# An antibody Fv against bacterial 2-iminobutanoate/2-iminopropanoate deaminase

Target sequence: MKKAVSTNKAPQAIGPYSQGVSFGDLIFTSGQIPVNPASSEIPSGIKEQTKQVLSNISAVLEAAGSSMDKVLKTTVYIKDMNDFAAMNEVYSSFFKEPFPARTTVEVSRLPKDVFVEIEAVAYK

Starting heavy and light chains, each numbered sequentially: VH: QITLKESGPTLVKPTQTLTLTCTVSGFSLTSYPVNWIRQPPGKALEWLGVIFIGGNKLYNAAFMSRLTITKDNSKNQVVLTMNNMDPVDTATYYCARDADFLPFGDFGYWGQGTLVTVSS VL: DIQMTQSPSSLSASVGDRVTITCKASQDINILVAWYQQKPGKAPKLLIYDAKYLQTGVPDRFSGSGYGTDFTFTISSLQPEDIATYFCQQDKKLPFTFGQGTKLEIK

Predicted starting complex, target first:
Amino acid sequence: MKKAVSTNKAPQAIGPYSQGVSFGDLIFTSGQIPVNPASSEIPSGIKEQTKQVLSNISAVLEAAGSSMDKVLKTTVYIKDMNDFAAMNEVYSSFFKEPFPARTTVEVSRLPKDVFVEIEAVAYK
Amino acid sequence: QITLKESGPTLVKPTQTLTLTCTVSGFSLTSYPVNWIRQPPGKALEWLGVIFIGGNKLYNAAFMSRLTITKDNSKNQVVLTMNNMDPVDTATYYCARDADFLPFGDFGYWGQGTLVTVSS
Amino acid sequence: DIQMTQSPSSLSASVGDRVTITCKASQDINILVAWYQQKPGKAPKLLIYDAKYLQTGVPDRFSGSGYGTDFTFTISSLQPEDIATYFCQQDKKLPFTFGQGTKLEIK
Repeated sequence: MKKAVSTNKAPQAIGPYSQGVSFGDLIFTSGQIPVNPASSEIPSGIKEQTKQVLSNISAVLEAAGSSMDKVLKTTVYIKDMNDFAAMNEVYSSFFKEPFPARTTVEVSRLPKDVFVEIEAVAYK
Repeated sequence: QITLKESGPTLVKPTQTLTLTCTVSGFSLTSYPVNWIRQPPGKALEWLGVIFIGGNKLYNAAFMSRLTITKDNSKNQVVLTMNNMDPVDTATYYCARDADFLPFGDFGYWGQGTLVTVSS
Repeated sequence: DIQMTQSPSSLSASVGDRVTITCKASQDINILVAWYQQKPGKAPKLLIYDAKYLQTGVPDRFSGSGYGTDFTFTISSLQPEDIATYFCQQDKKLPFTFGQGTKLEIK
């Protein structure tokens, strides 16, 4: 039976979705945008946004009894592929070998016109 | 049809506690946050706070010492409680929901509003 | 808190005129501004979100632009039904804050 994951340490759900869902040992996060959960502030730059996004993912995983070192897959949605190196610099500080599998795609628009959104799949 | 409707007293004396109820229809409180926003006569709107689908709240710091937002999902009701009312709190009080498919902070659905007057 | 300062506070124009209202944020809010229309005795109606995107059902004579601290709302050809007060609102961070409004009158 799937179970919703909820925490006040990541942005609250604002529609018909969960912050994360667990089924057995697998955990799926919703796509996280770079919103600070306490202030709703969106940081200005790609690096600060990437840090906020990955911090939000970490909070959802911790609430599910997991952690960033148990991430299997990330999907990165980036507004401008020219920001890839800057995004990747921050991204690399959140993971250790063996790294998660990763997809990165450029998109025409993200919610609140942010520069990056990331979703993750992890295990418990 | 999505609707929100504010109800409660229209006259409150200074120092008393205001309680307003927002009754929603056409959507579930388990799927959408609800915000409280007020408008003093002739002045700008002021965001008061929000209750999220899981029951967590965020409040405007200017009001948080005297403001409580609660909800009952089964009754489709969101309740605003504001202590120690003062004449400067005279305003039209609205409950509001985000527009469809938009992120938090883009209020597409509003109640009709209720004017609350605070006077002796 | 982020202050939103609108100008002008009131405006009179003729049907068919191009109308421009500005909003200045006290700090950088990227594109995170919405514009609302409020008719007397009514709740606000969302017209534009994220500086330039029209809400569903809003006529294309309404438009918005801006980035950072300076934002513009435009009605390309004023119609009689556009008599209202118009507000900007930032959603960069809490508390969400609103401009004081621009009262638009015709003729």

All structures and binding changes here are computed predictions, not laboratory measurements.

## The heavy and light loops

Problem: Heavy Ser31 rests on target Pro16, and heavy Phe52 on target Gln12. Does a variant with heavy Ser31Leu and Phe52Tyr bind less well than the start?

Solution: Yes, predicted binding is weaker, so the start stays. The variant cannot be placed reliably, leaving no contacts to explain why.

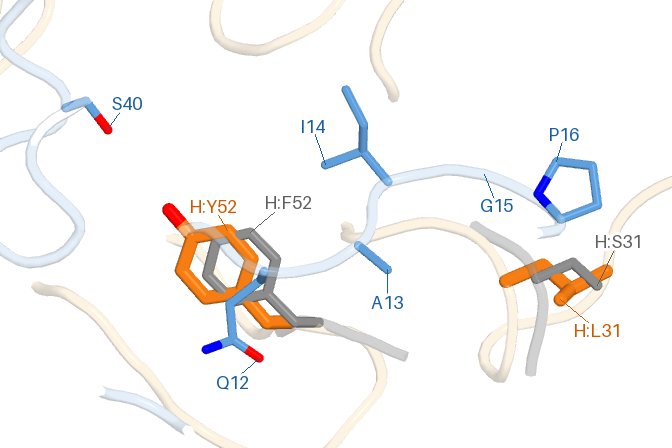
Heavy Ser31Leu and Phe52Tyr near target Gln12 and Pro16, with old side chains gray, new ones orange and target residues blue. In every panel, a dashed line is a polar contact in that particular model; the text counts only contacts that most of the models share.

Problem: Heavy Ile53 lies against target Ala13, while light Asn30 grazes target Phe115. Would heavy Ile53Pro with light Asn30Leu be worth keeping?

Solution: Yes, predicted binding improves greatly, and both carry forward. Pro53 only brushes Ala13, and Leu30 meets target Ser44. Heavy Ser31 gains a backbone hydrogen bond to target Gly15, and light Lys92 a salt bridge to target Glu41, though heavy Asn56 loses its hydrogen bond to target Gln12. The loops may settle better overall, but neither replacement can be credited alone.

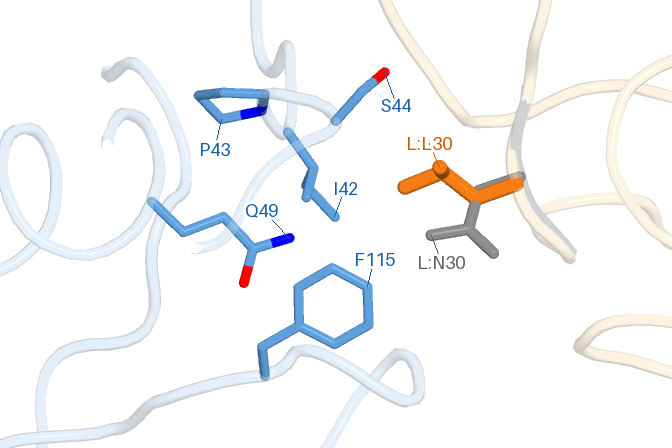
Light Asn30Leu near target Ser44 and Phe115.

Problem: Heavy Tyr32 covers target Gly15 and Pro16, and light Lys93 touches target Glu41. Does heavy Tyr32Phe with light Lys93Tyr gain or lose affinity against the best design so far?

Solution: It loses much predicted affinity, and its placement is uncertain. Removing the hydroxyl, the positive charge or both could be responsible.

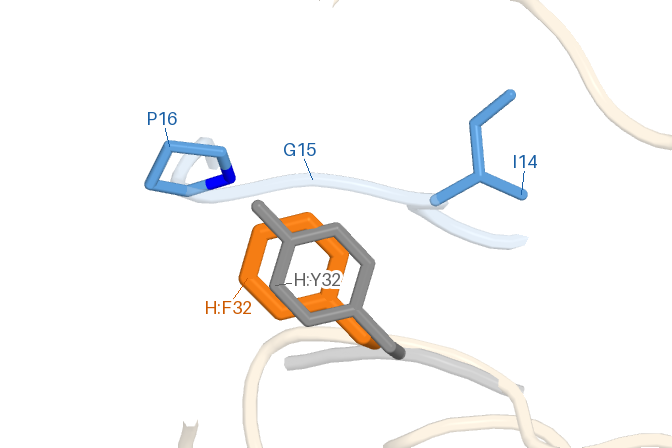
Heavy Tyr32Phe near target Gly15 and Pro16.

Problem: Light Lys92 forms a salt bridge with target Glu41 and hydrogen-bonds to the backbone of target Ile42. Does light Lys92Trp make the association less stable?

Solution: Yes, far less stable in the prediction, with no dependable pose. Tryptophan cannot form the salt bridge and may be too bulky.

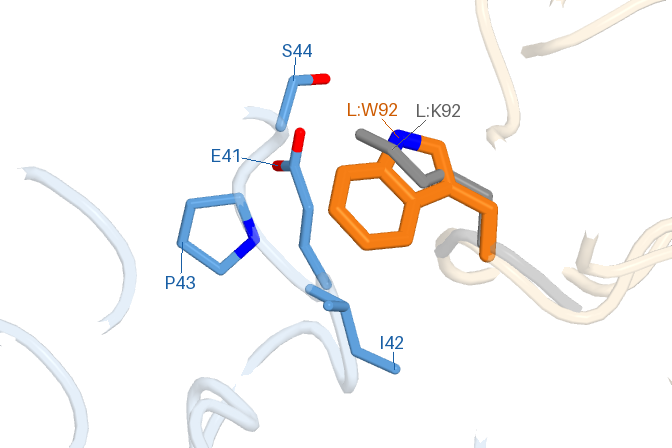
Light Lys92Trp, laid onto the earlier design's pose, near target Glu41 and Ile42.

## Around target Pro111 and Lys112

Problem: Heavy Pro103 sits against target Pro111 and Lys112. If we introduce heavy Pro103Ser, what happens to binding?

Solution: Predicted binding increases, and serine is adopted. It only skims target Ile14 and Lys112, but heavy Ser31, Asn56 and Leu102 now meet target Pro16, Gln12 and Pro111, respectively. Releasing proline's backbone constraint may help other residues fit.

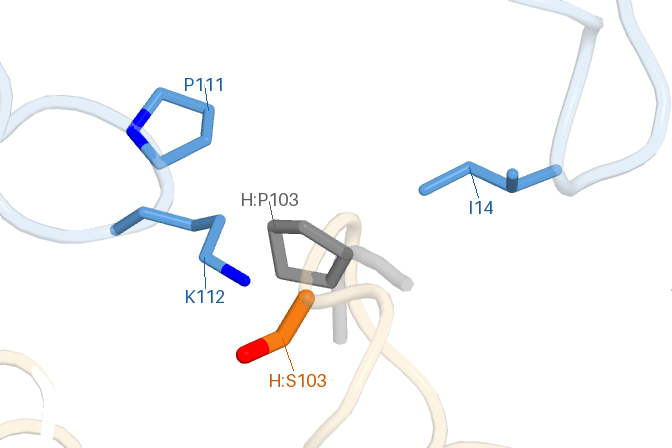
Heavy Pro103Ser near target Ile14, Pro111 and Lys112.

Problem: Heavy Leu102 touches target Pro111, and light Leu32 touches target Ile42 and Lys112. Does heavy Leu102Met with light Leu32Tyr bind less well than the best design so far?

Solution: Yes, it is predicted to bind less well. Both positions keep their partners, and new polar contacts include a hydrogen bond from Tyr32 to the Lys112 backbone. However, heavy Phe104, light Asp28 and light Lys92 lose hydrogen bonds, which may outweigh the gains.

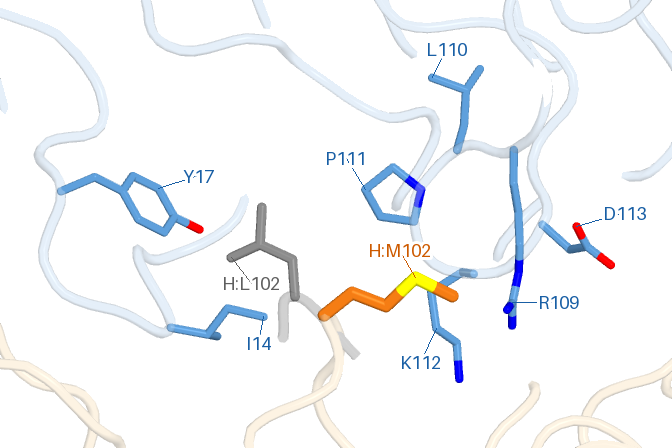
Heavy Leu102Met near target Ile14 and Pro111.

## Across the heavy chain's surface

Problem: Heavy Pro53 brushes target Ala13, and heavy Asn56 lies against target Asn8 and Gln12. Would heavy Pro53Leu with Asn56Gln be worth keeping?

Solution: Not especially; predicted binding barely changes, and neither is kept. Leu53 reaches target Ala13 and Ile14, and Gln56 adds a hydrogen bond to Asn8, without evident benefit.

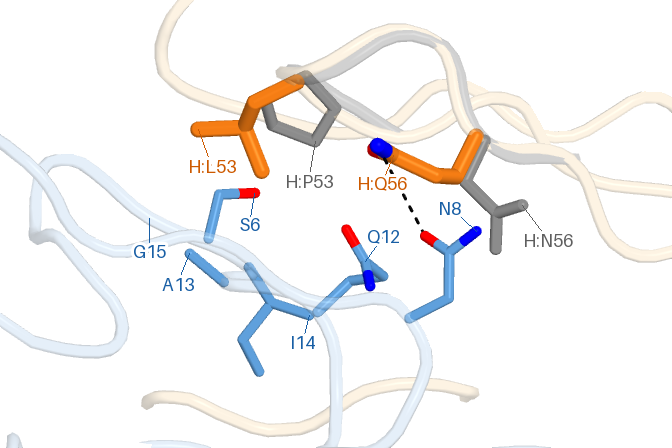
Heavy Pro53Leu and Asn56Gln near target Asn8, Gln12 and Ala13.

Problem: Heavy Ser31 bonds to the backbone of target Gly15 and touches target Pro16; heavy Leu58 skims target Pro37, Ala38 and Ser40. Does heavy Ser31Val with Leu58Lys gain or lose affinity?

Solution: It loses predicted affinity. Val31 keeps the backbone bond, and Lys58 hydrogen-bonds to the Pro37 and Ala38 backbone, but heavy Phe104 loses its packing against target Ile14. That may be the cost, though this round cannot say which replacement causes it.

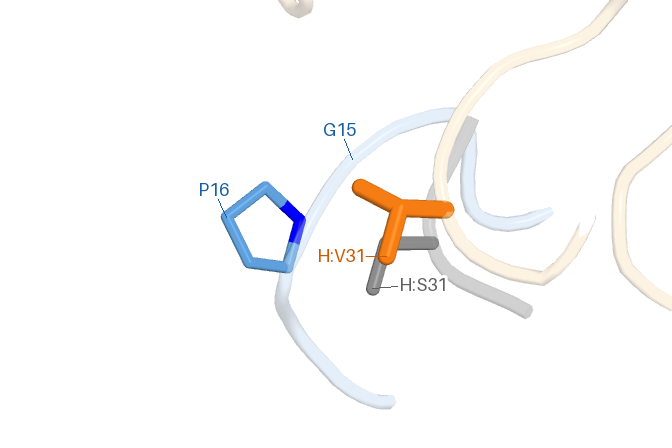
Heavy Ser31Val near target Gly15 and Pro16.

Problem: Heavy Leu102 rests on target Pro111. Does heavy Leu102Tyr make the association less stable?

Solution: No, computed stability is about the same, and leucine stays. Tyrosine also rests on Pro111, suggesting that either side chain offers enough nonpolar surface.

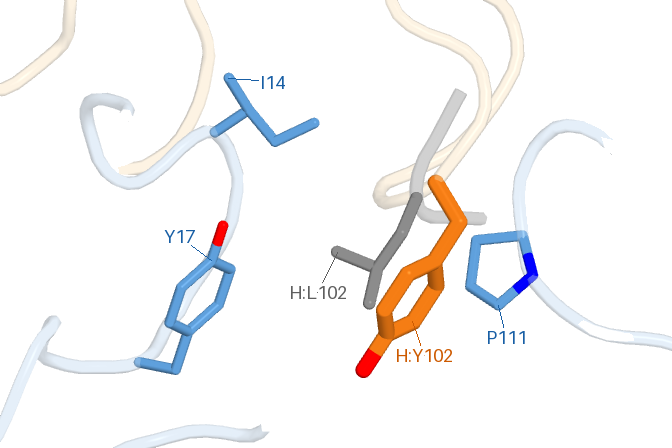
Heavy Leu102Tyr near target Tyr17 and Pro111.

## Along the target's Pro37 to Ser44 loop

Problem: Light Lys93 lies against target Glu41. Suppose we introduce light Lys93Ser: what happens to binding?

Solution: Predicted binding decreases. Serine still touches Glu41, so the contacts do not explain it. Lysine's charge may attract the glutamate even without a salt bridge.

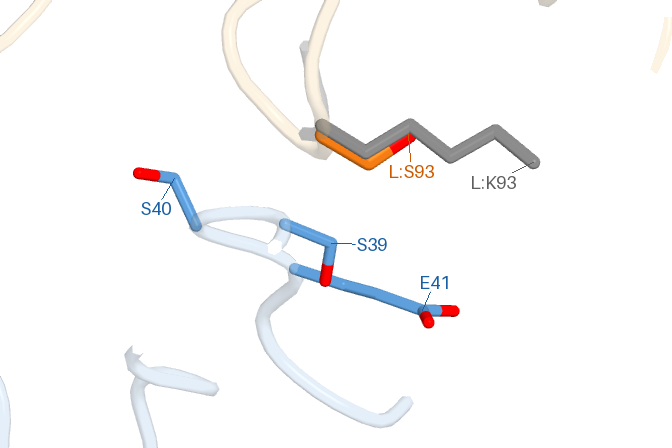
Light Lys93Ser near target Ser40 and Glu41.

Problem: Heavy Leu58 just reaches target Pro37, Ala38 and Ser40. Does heavy Leu58Phe bind less well than the best design so far?

Solution: Yes, predicted binding is far weaker. The ring presses on Ala38, while heavy Phe104 loses its hold on target Ile14. The Lys58 variant shares that loss, suggesting that larger residues here disturb neighbouring packing.

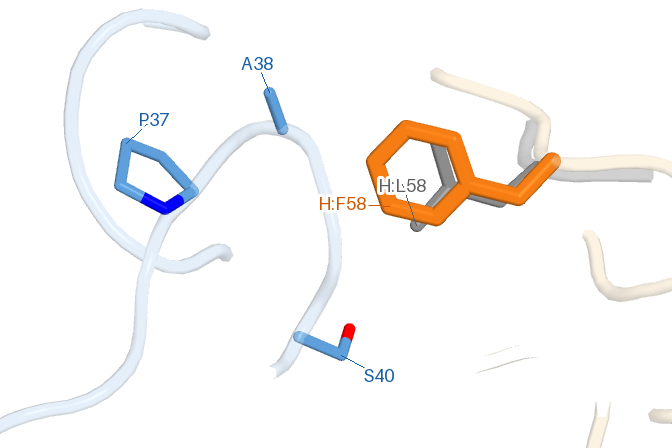
Heavy Leu58Phe near target Pro37, Ala38 and Ser40.

Problem: Light Lys92 pairs with target Glu41 and bonds to the backbone of target Ile42. Would light Lys92Asn be worth keeping?

Solution: No, predicted binding declines. Asparagine hydrogen-bonds to both residues, but the salt bridge disappears, as does the bond from light Asp28 to target Ser44. Together with the tryptophan round, this suggests that lysine's charge matters.

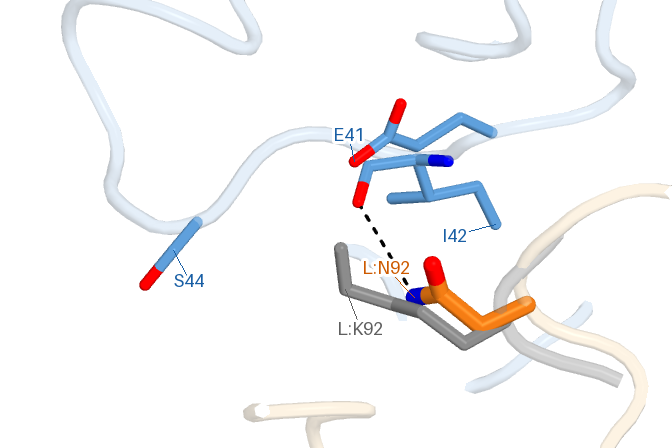
Light Lys92Asn near target Glu41, Ile42 and Ser44.

## Facing target Ile14 and Lys112

Problem: Heavy Phe52 now spans target Gln12 and Ile14. Does heavy Phe52Leu gain or lose affinity?

Solution: It loses a great deal of predicted affinity. Leucine keeps Gln12 but gives up Ile14, so the broad ring is probably needed to cover both.

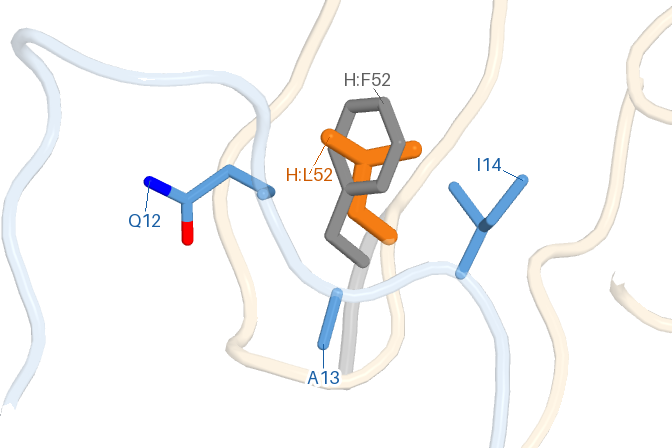
Heavy Phe52Leu near target Gln12 and Ile14.

Problem: Light Asp50 grazes target Lys112 and Asp113. Does light Asp50Phe make the association less stable?

Solution: Yes, the modelled association is less stable, although the ring lies against Lys112 and light Asp91 gains a backbone hydrogen bond there. Removing a negative charge near that lysine may cost more than these contacts return.

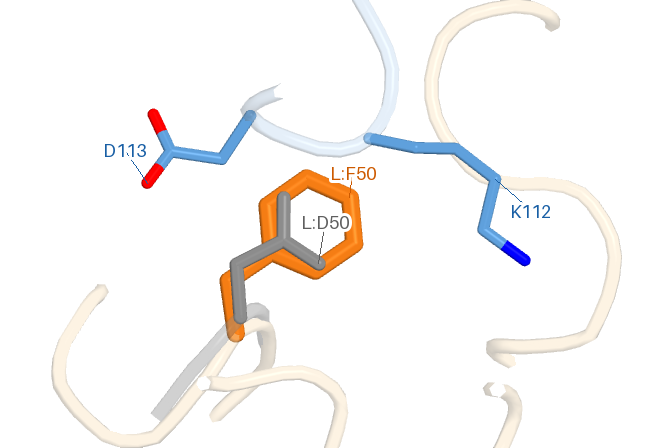
Light Asp50Phe near target Lys112 and Asp113.

Problem: Heavy Pro53 makes only glancing contact with target Ala13. What happens to binding with heavy Pro53Leu alone?

Solution: Predicted binding stays put, and proline remains. Leucine again meets target Ala13 and Ile14, so this position appears not to require proline's ring.

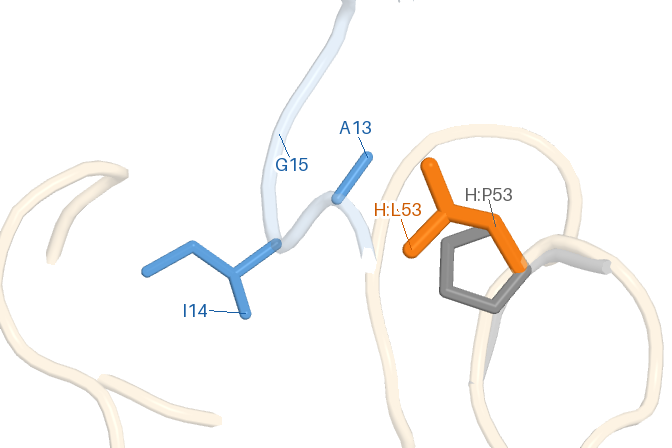
Heavy Pro53Leu near target Ala13 and Ile14.

Problem: Heavy Ser103 skims target Ile14 and Lys112, and light Ile31 rests on target Asp113. Does heavy Ser103Gln with light Ile31Val bind less well than the best design so far?

Solution: No, it is predicted to bind about as well, though neither replacement is kept. Gln103 grazes Lys112, and Val31 retains Asp113. Light Asp50 gains a salt bridge to Lys112 while heavy Ser31 slips off target Pro16, changes that may cancel.

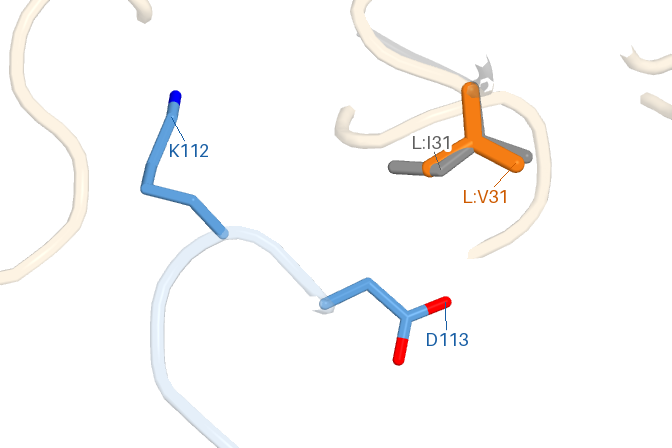
Light Ile31Val near target Lys112 and Asp113.

Problem: Heavy Ser103 still has little contact with target Ile14 and Lys112. Would heavy Ser103Glu be worth keeping?

Solution: Yes, predicted binding improves, and glutamate is adopted. It sits against target Pro111 and Lys112 and hydrogen-bonds to the Lys112 backbone, while light Asp91 gains a backbone bond to that lysine. Since the glutamine variant brings no gain, negative charge may help, although that round includes a second replacement and Glu103 shows no salt bridge.

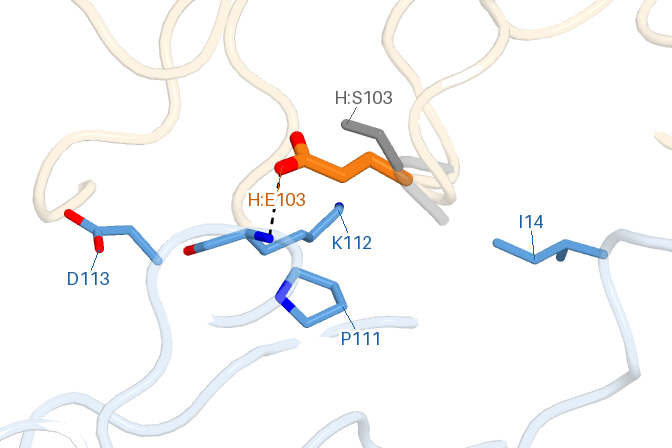
Heavy Ser103Glu near target Pro111 and Lys112.

## What the target wants

The best design overall carries heavy Ile53Pro, heavy Pro103Glu and light Asn30Leu, and is predicted to bind far better than the start.

Final sequences: VH: QITLKESGPTLVKPTQTLTLTCTVSGFSLTSYPVNWIRQPPGKALEWLGVIFPGGNKLYNAAFMSRLTITKDNSKNQVVLTMNNMDPVDTATYYCARDADFLEFGDFGYWGQGTLVTVSS VL: DIQMTQSPSSLSASVGDRVTITCKASQDILILVAWYQQKPGKAPKLLIYDAKYLQTGVPDRFSGSGYGTDFTFTISSLQPEDIATYFCQQDKKLPFTFGQGTKLEIK

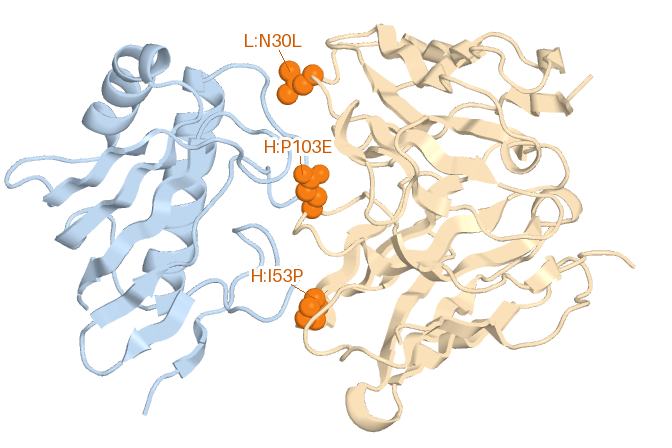
The final complex, with the target pale blue, the binder pale orange and side chains that differ from the start as orange spheres.

The predictions favor complementary charges: lysines at light 92 and 93 beside target Glu41, and acids at heavy 103 and light 50 around target Lys112, where light Asp91 supplies a salt bridge. Target Ile14 appears to want aromatic cover from heavy Phe52 and Phe104, since variants that lose either contact fare worse.

They also favor keeping heavy Ser31 and Tyr32 along target Gly15 and Pro16, and light Leu30 at target Ser44, though none is varied alone. There is latitude for proline or leucine at heavy 53, and leucine or tyrosine at heavy 102.

They argue against enlarging heavy Leu58, shrinking heavy Phe52, restoring proline at heavy 103 or removing the complementary charges. A new hydrogen bond is expected to offer little if existing contacts are lost along the way.